A surface that mixes greasy and aromatic side chains with acids and exposed backbone poses a chemical problem: a binder must cover the nonpolar parts without leaving polar groups stripped of water and unpaired. The target here, a SET domain-containing protein from Rhodospirillales, offered such a surface across short helices and loops, and the binder was a nanobody. All structures and binding effects described here were predicted by computer rather than measured in a laboratory.

Target sequence: MLLVRTYVARSPIHGLGLFAAEPIAAGTEMWRFQAGFDQILAPQLVEQLPAVAHDFIMIYAYLSPDFPGGYVLNGDQAIYINHSKSPNTDNSGPVTLAAHDIAAGEEITCDYDVCCLEHELQGMT

Starting nanobody: QVQLQESGGGLVQAGGSLRLSCAASEHPYKILAMGWFRQAPGKEREFVAAILILAGSTYYADSVKGRFTISRDNAKRTQYLQMSSLKPEDTAVYYCAASRIDDEDFRPEDFDYWGQGTQVTVSS

Modelled complex:
């Protein structure tokens, strides 16, 4: 669940991105998981979905050690946060913090390799 | 960390066929496209083919169009490159790659994950 004012626009990184509508100070909590707003989708439910919906979940949902029990699907525009190896967010914990001051109009990015580690269902050897 | 593993490379006579496979250990968050690139000795890595995961749309370099076919099994996280009517100029290391970008301009810098490559050698 996003906790800061944002907008979606075309991104110079790729596709659509999420942008700060207002200045965000370093250390601000920008996002946290909210039960009933965000989803954890059970693997059994995902396996029963039609192919188009299943393929969407495999792309736009993620696994996280912070949120066990299934696929995490964001309930808002947080799905538009693009990947960067030099992100302006800190995703090392269960909440997303501003790693630096973020100017209004600056694209919000995260390192997916930190927050969104793998799409493992079962059977990793 | 996603790992891409290519297989099916080797030596083949001109006019022959090969099928390359690339299996992903996991689907990284918001990977939208899978591709094949190739690199011949002393040359830059060049685009061969791509597939969009949701749309299923396919794209080919002009040099391989009508001879190569990309396909994907989304459930197995595996993509394939069927190569037919192979020519000596198709000799290269072939790389599987994954991108968060789904536009038609498939540049190597737009791909986030790479396989180790598989050698394809086409003899005359």

Residues are numbered sequentially along each chain, without an antibody numbering scheme. At the start, the binder's CDR1 loop lay against the target's Ile59 to Tyr62 and Tyr112, CDR2 against the helix bearing Asp55, and CDR3 near His14. Each candidate was made from, and compared with, the working design, meaning the best so far. Swaps always refer to the binder.

The first candidate changed Tyr29 to Trp and Lys30 to Arg, both in CDR1, and scored far below the starting design. Tyr29 had rested against the target's Tyr60, Ala61, Tyr62, Tyr112 and Cys116. Lys30 had hydrogen-bonded to the target's Tyr112 and the backbone of Ile59, Ile79 and Ile81. The larger pair may not have fitted, but no reliable binding arrangement emerged to show why.

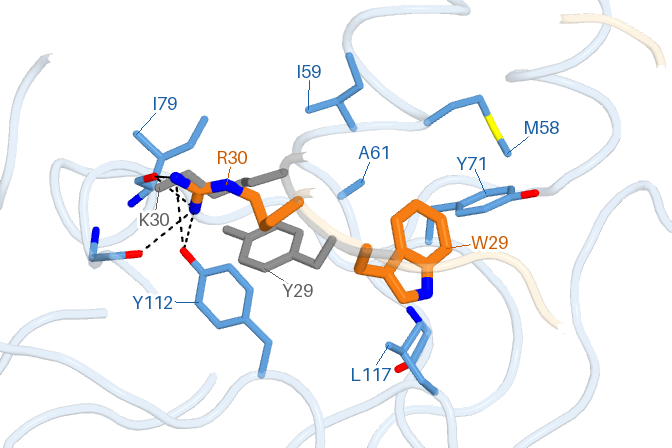
Tyr29 to Trp and Lys30 to Arg near the target's Ile59, Ile79 and Tyr112, with old side chains gray, new ones orange and target residues blue. Dashes in these pictures mark polar contacts in a single prediction; the text follows the consensus of the predictions, so the two can differ.

Swapping Leu32 to His in CDR1 scored above the starting design. Leucine had touched only the target's Tyr60, whereas histidine also reached Ile59. The binder shifted, and its Glu26 and His27 gained hydrogen bonds to the target's backbone at Glu118 and Met58, although a few other contacts were lost. The flat, polar ring may have helped by reseating the loop. This became the working design.

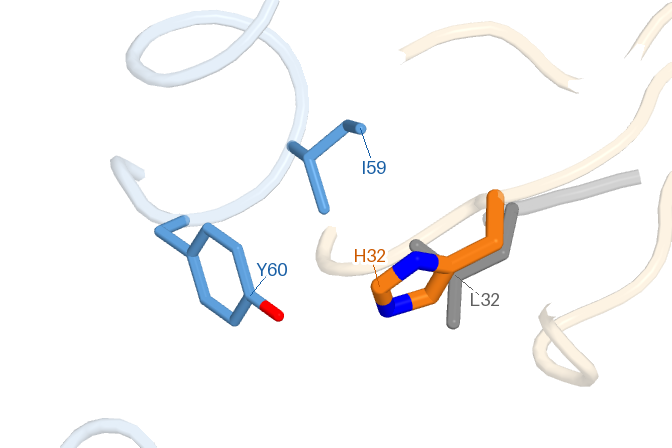
Leu32 to His beside the target's Ile59 and Tyr60.

With Leu54 to Met in CDR2 and Tyr113 to Leu in CDR3, the next candidate fell below the working design. Methionine kept leucine's contacts with the target's Asp55 and Phe56 and added Ile59. Leu113, lacking a hydroxyl, lost the hydrogen bond to the target's Asp113, and the binder moved. That loss was a plausible cause, though the swaps were not separated.

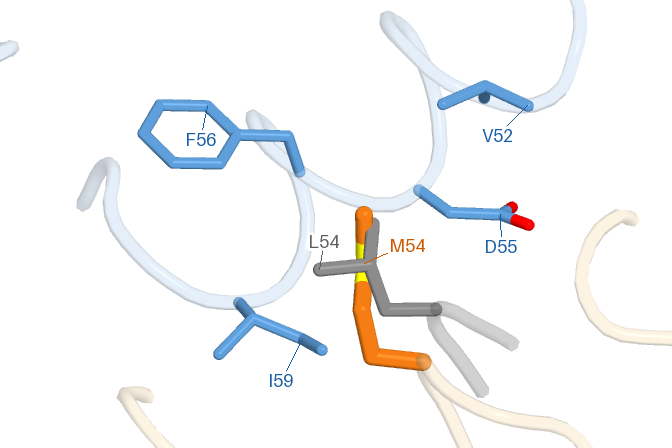
Leu54 to Met near the target's Asp55, Phe56 and Ile59.

Leu54 to Lys, alone, scored far below the working design. Lysine touched the target's Ile59 but gave up Asp55 and Phe56, and formed no salt bridge with the aspartate. A charged tip apparently suited this partly greasy patch poorly.

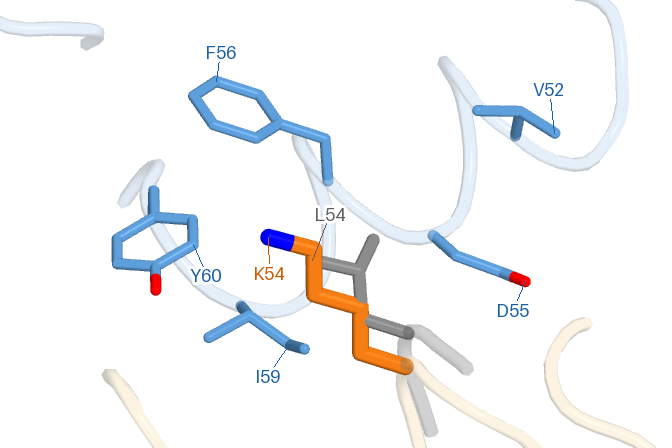
Leu54 to Lys near the target's Asp55, Phe56, Ile59 and Tyr60.

Pairing Tyr29 to Arg with His32 to Phe also landed far below. The pair replaced a well-packed ring with a flexible cation and removed the polar atoms of the ring beside the target's Ile59 and Tyr60. The complex could not be modelled with confidence, so the new contacts were unknown.

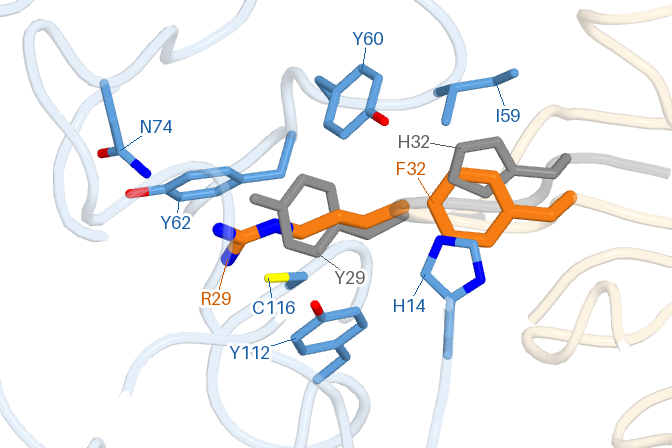
Tyr29 to Arg and His32 to Phe near the target's Ile59, Tyr60, Tyr62 and Tyr112.

A candidate carrying Pro28 to Met in CDR1 and Ile101 to Asp in CDR3 scored above the working design. Position 28 only grazed the target's Met58 before and after, and position 101 stayed against His14, so the contacts did not explain the gain. Removing proline might have relaxed the loop, or aspartate might have suited the neighboring histidine. Both swaps were carried forward.

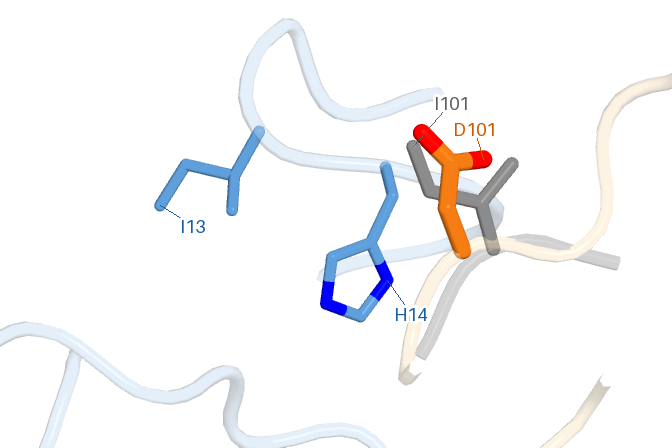
Ile101 to Asp beside the target's Ile13 and His14.

Shortening Arg100 to Asn in CDR3 dropped the score far below that of the working design. Arginine had lain against the target's His14, His83 and Tyr112, while asparagine kept only a backbone hydrogen bond to His14. A salt bridge between the binder's Arg72 and the target's Asp55 also disappeared. Asparagine was probably too small to cover the three rings.

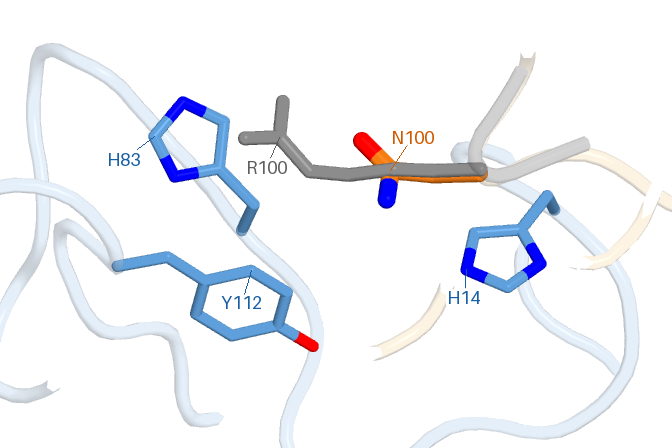
Arg100 to Asn near the target's His14, His83 and Tyr112.

Tyr29 to Phe together with Asp101 to Tyr scored far below the working design. One swap removed a hydroxyl from the ring beside the target's Tyr62 and Tyr112, and the other put a bulky ring where aspartate had met His14. With no dependable model of the complex, neither could be singled out.

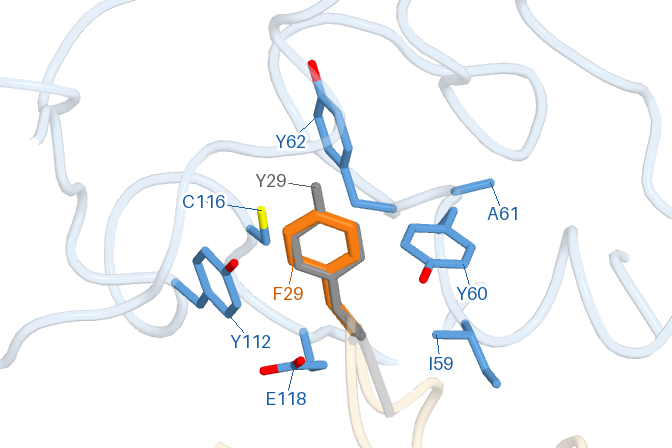
Tyr29 to Phe near the target's Tyr60, Tyr62, Tyr112 and Cys116.

The combination of Tyr29 to Val and Leu54 to Ile came out far below as well, and its placement on the target was uncertain. Valine offered much less surface than tyrosine. Isoleucine branches closer to the backbone than leucine, which may have altered the fit against the target's Asp55, Phe56 and Ile59.

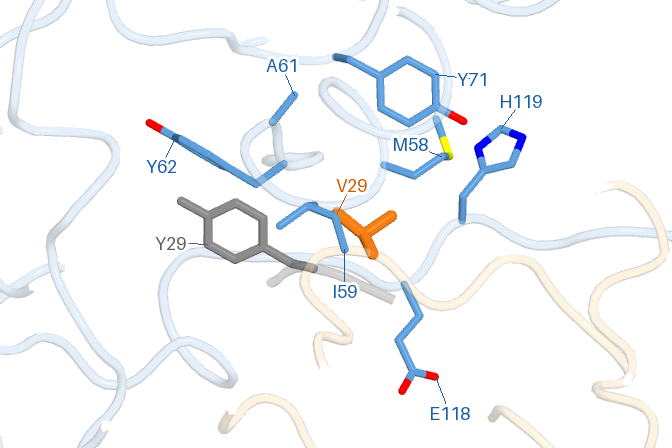
Tyr29 to Val near the target's Met58, Ala61, Tyr62 and Tyr71.

When Lys30 to Leu accompanied Leu54 to Ile, the candidate scored far below the working design and yielded no trustworthy arrangement. Leucine could not supply lysine's side-chain hydrogen bonds to the target's Ile79, Ile81 and Tyr112. That was a likely cost, although Ile54 may have contributed.

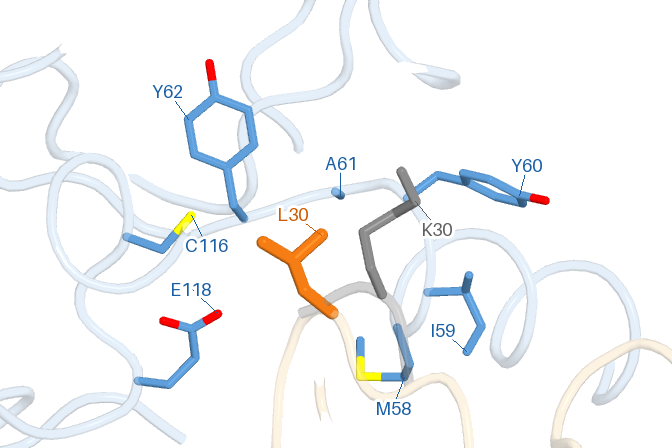
Lys30 to Leu near the target's Ile59, Tyr60 and Tyr62.

Tyr29 to Met with Asp101 to Glu finished far below the working design. The binder shifted, and methionine lay against the target's Met58, Tyr62, Tyr71 and His119, away from Tyr112 and Cys116. Glu101 only brushed His14, and the binder's His27 lost several contacts. A flexible chain seemed unable to hold CDR1 where the ring had held it.

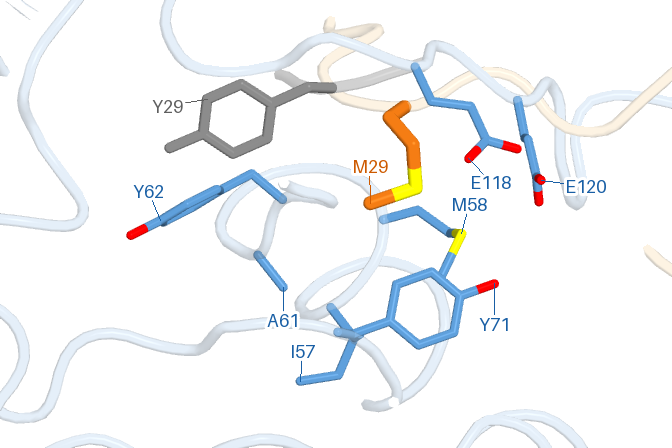
Tyr29 to Met near the target's Met58, Tyr62 and Tyr71.

On its own, Tyr29 to Arg scored below the working design. Arginine kept contact with the target's Tyr62, Tyr112 and Cys116 and hydrogen-bonded to the backbone of Ala78, but lost Tyr60 and Ala61. The binder's Lys30 traded its bonds to Ile79, Ile81 and Tyr112 for bonds to Tyr80 and Asn82. The new bonds evidently did not make up for the lost fit.

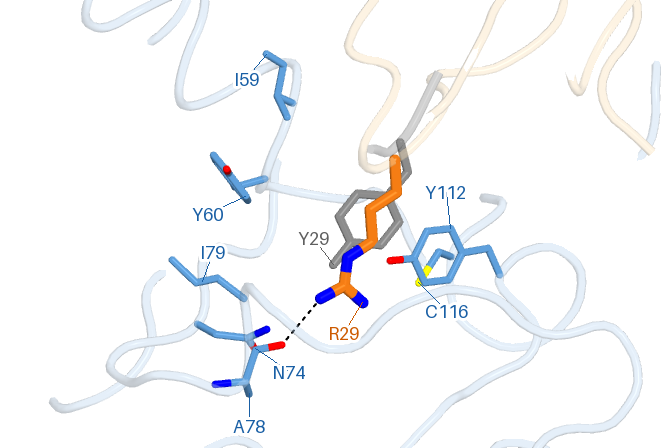
Tyr29 to Arg near the target's Tyr60, Ala78, Tyr112 and Cys116.

Met34 to Leu in CDR1, joined by Arg100 to Tyr, lifted the score above that of the working design. Neither residue at 34 made lasting contact with the target. Tyr100 lost the backbone hydrogen bond to the target's His14 but still covered His14, His83 and Tyr112, and the binder's His32 gained a hydrogen bond to Tyr60. Read alongside the asparagine result, this suggested that coverage mattered more than that backbone bond, though Leu34 could have helped indirectly. Both swaps entered the working design.

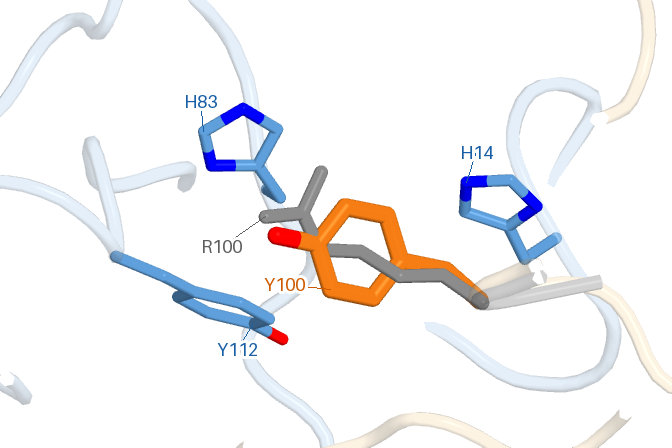
Arg100 to Tyr among the target's His14, His83 and Tyr112.

Tyr29 to His with Ile31 to Val, both in CDR1, scored far below the working design. Histidine retained most of tyrosine's neighbors and hydrogen-bonded to the target's backbone at Ile59 and Ala61, while position 31 scarcely reached Ile59 in either form. The contacts did not account for so large a drop, though the smaller ring may have filled the space less well.

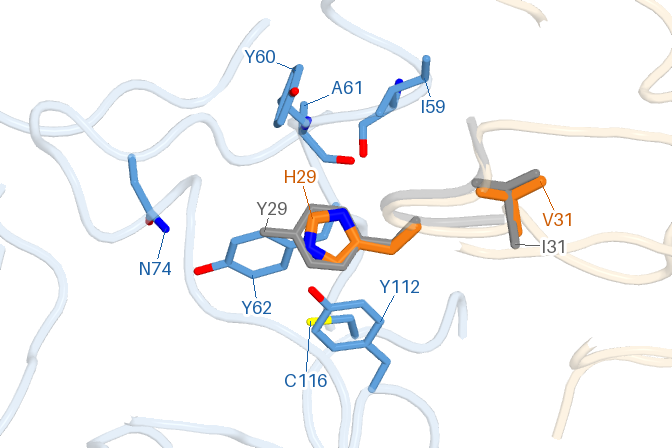
Tyr29 to His near the target's Ile59, Ala61, Tyr62 and Tyr112.

Combining Tyr29 to Arg with Ile53 to Met in CDR2 put the candidate far below the working design. Arginine again lost the target's Tyr60 and Ala61, and the binder's Lys30 again changed partners. Met53 kept the target's Ile59 but lost Asp55. Methionine may have deepened the drop, although the lone arginine swap had been made in an earlier working design.

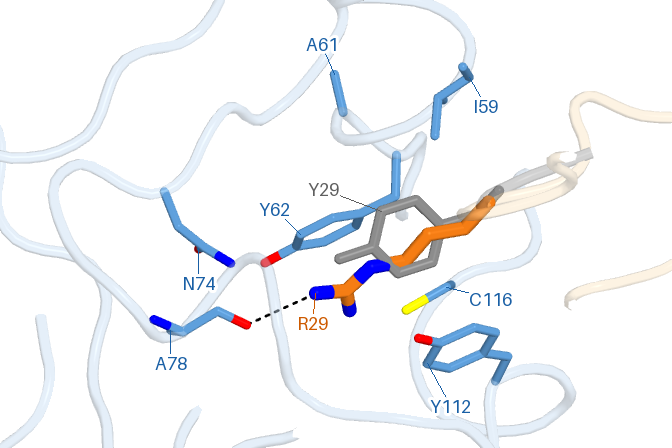
Tyr29 to Arg near the target's Ala61, Tyr62, Ala78 and Tyr112.

The best design overall carried Pro28 to Met, Leu32 to His, Met34 to Leu, Arg100 to Tyr and Ile101 to Asp. It scored far above the start, and its interface was predicted with confidence.

Final nanobody: QVQLQESGGGLVQAGGSLRLSCAASEHMYKIHALGWFRQAPGKEREFVAAILILAGSTYYADSVKGRFTISRDNAKRTQYLQMSSLKPEDTAVYYCAASYDDDEDFRPEDFDYWGQGTQVTVSS

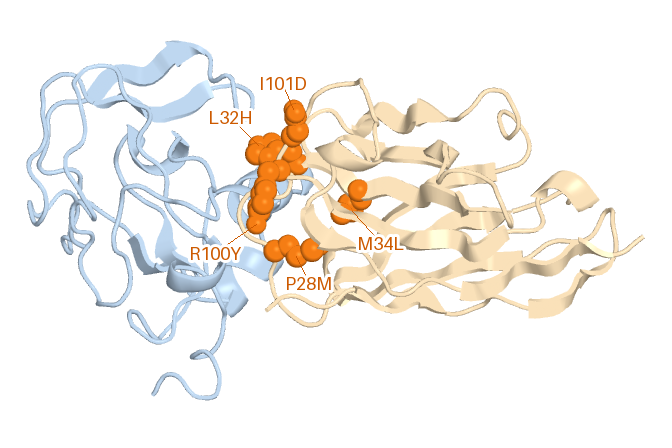
The final complex, with the target pale blue, the binder pale orange and side chains that differ from the start as orange spheres.

For this target, the predictions favored a binder anchored through CDR1, with tyrosine at 29 among the target's Tyr60, Tyr62 and Tyr112, and lysine at 30 donating hydrogen bonds to the target's backbone. Every candidate that altered either scored lower, although Lys30 was never changed alone. Histidine suited position 32, beside the target's Ile59 and Tyr60, and position 100 favored a side chain large enough to cover His14, His83 and Tyr112. The binder's Ile53 and Leu54 supplied nonpolar contact with the Asp55 helix. Around this core, its His27 bonded to the target's backbone, while its Arg72, Arg77 and Tyr113 paired with the target's Asp55, Glu118 and Asp113, respectively. The predictions argued against replacing the tyrosine at 29, placing lysine at 54 or shortening the side chain at 100, and, less directly, against removing the hydrogen-bond donors at 30 and 113.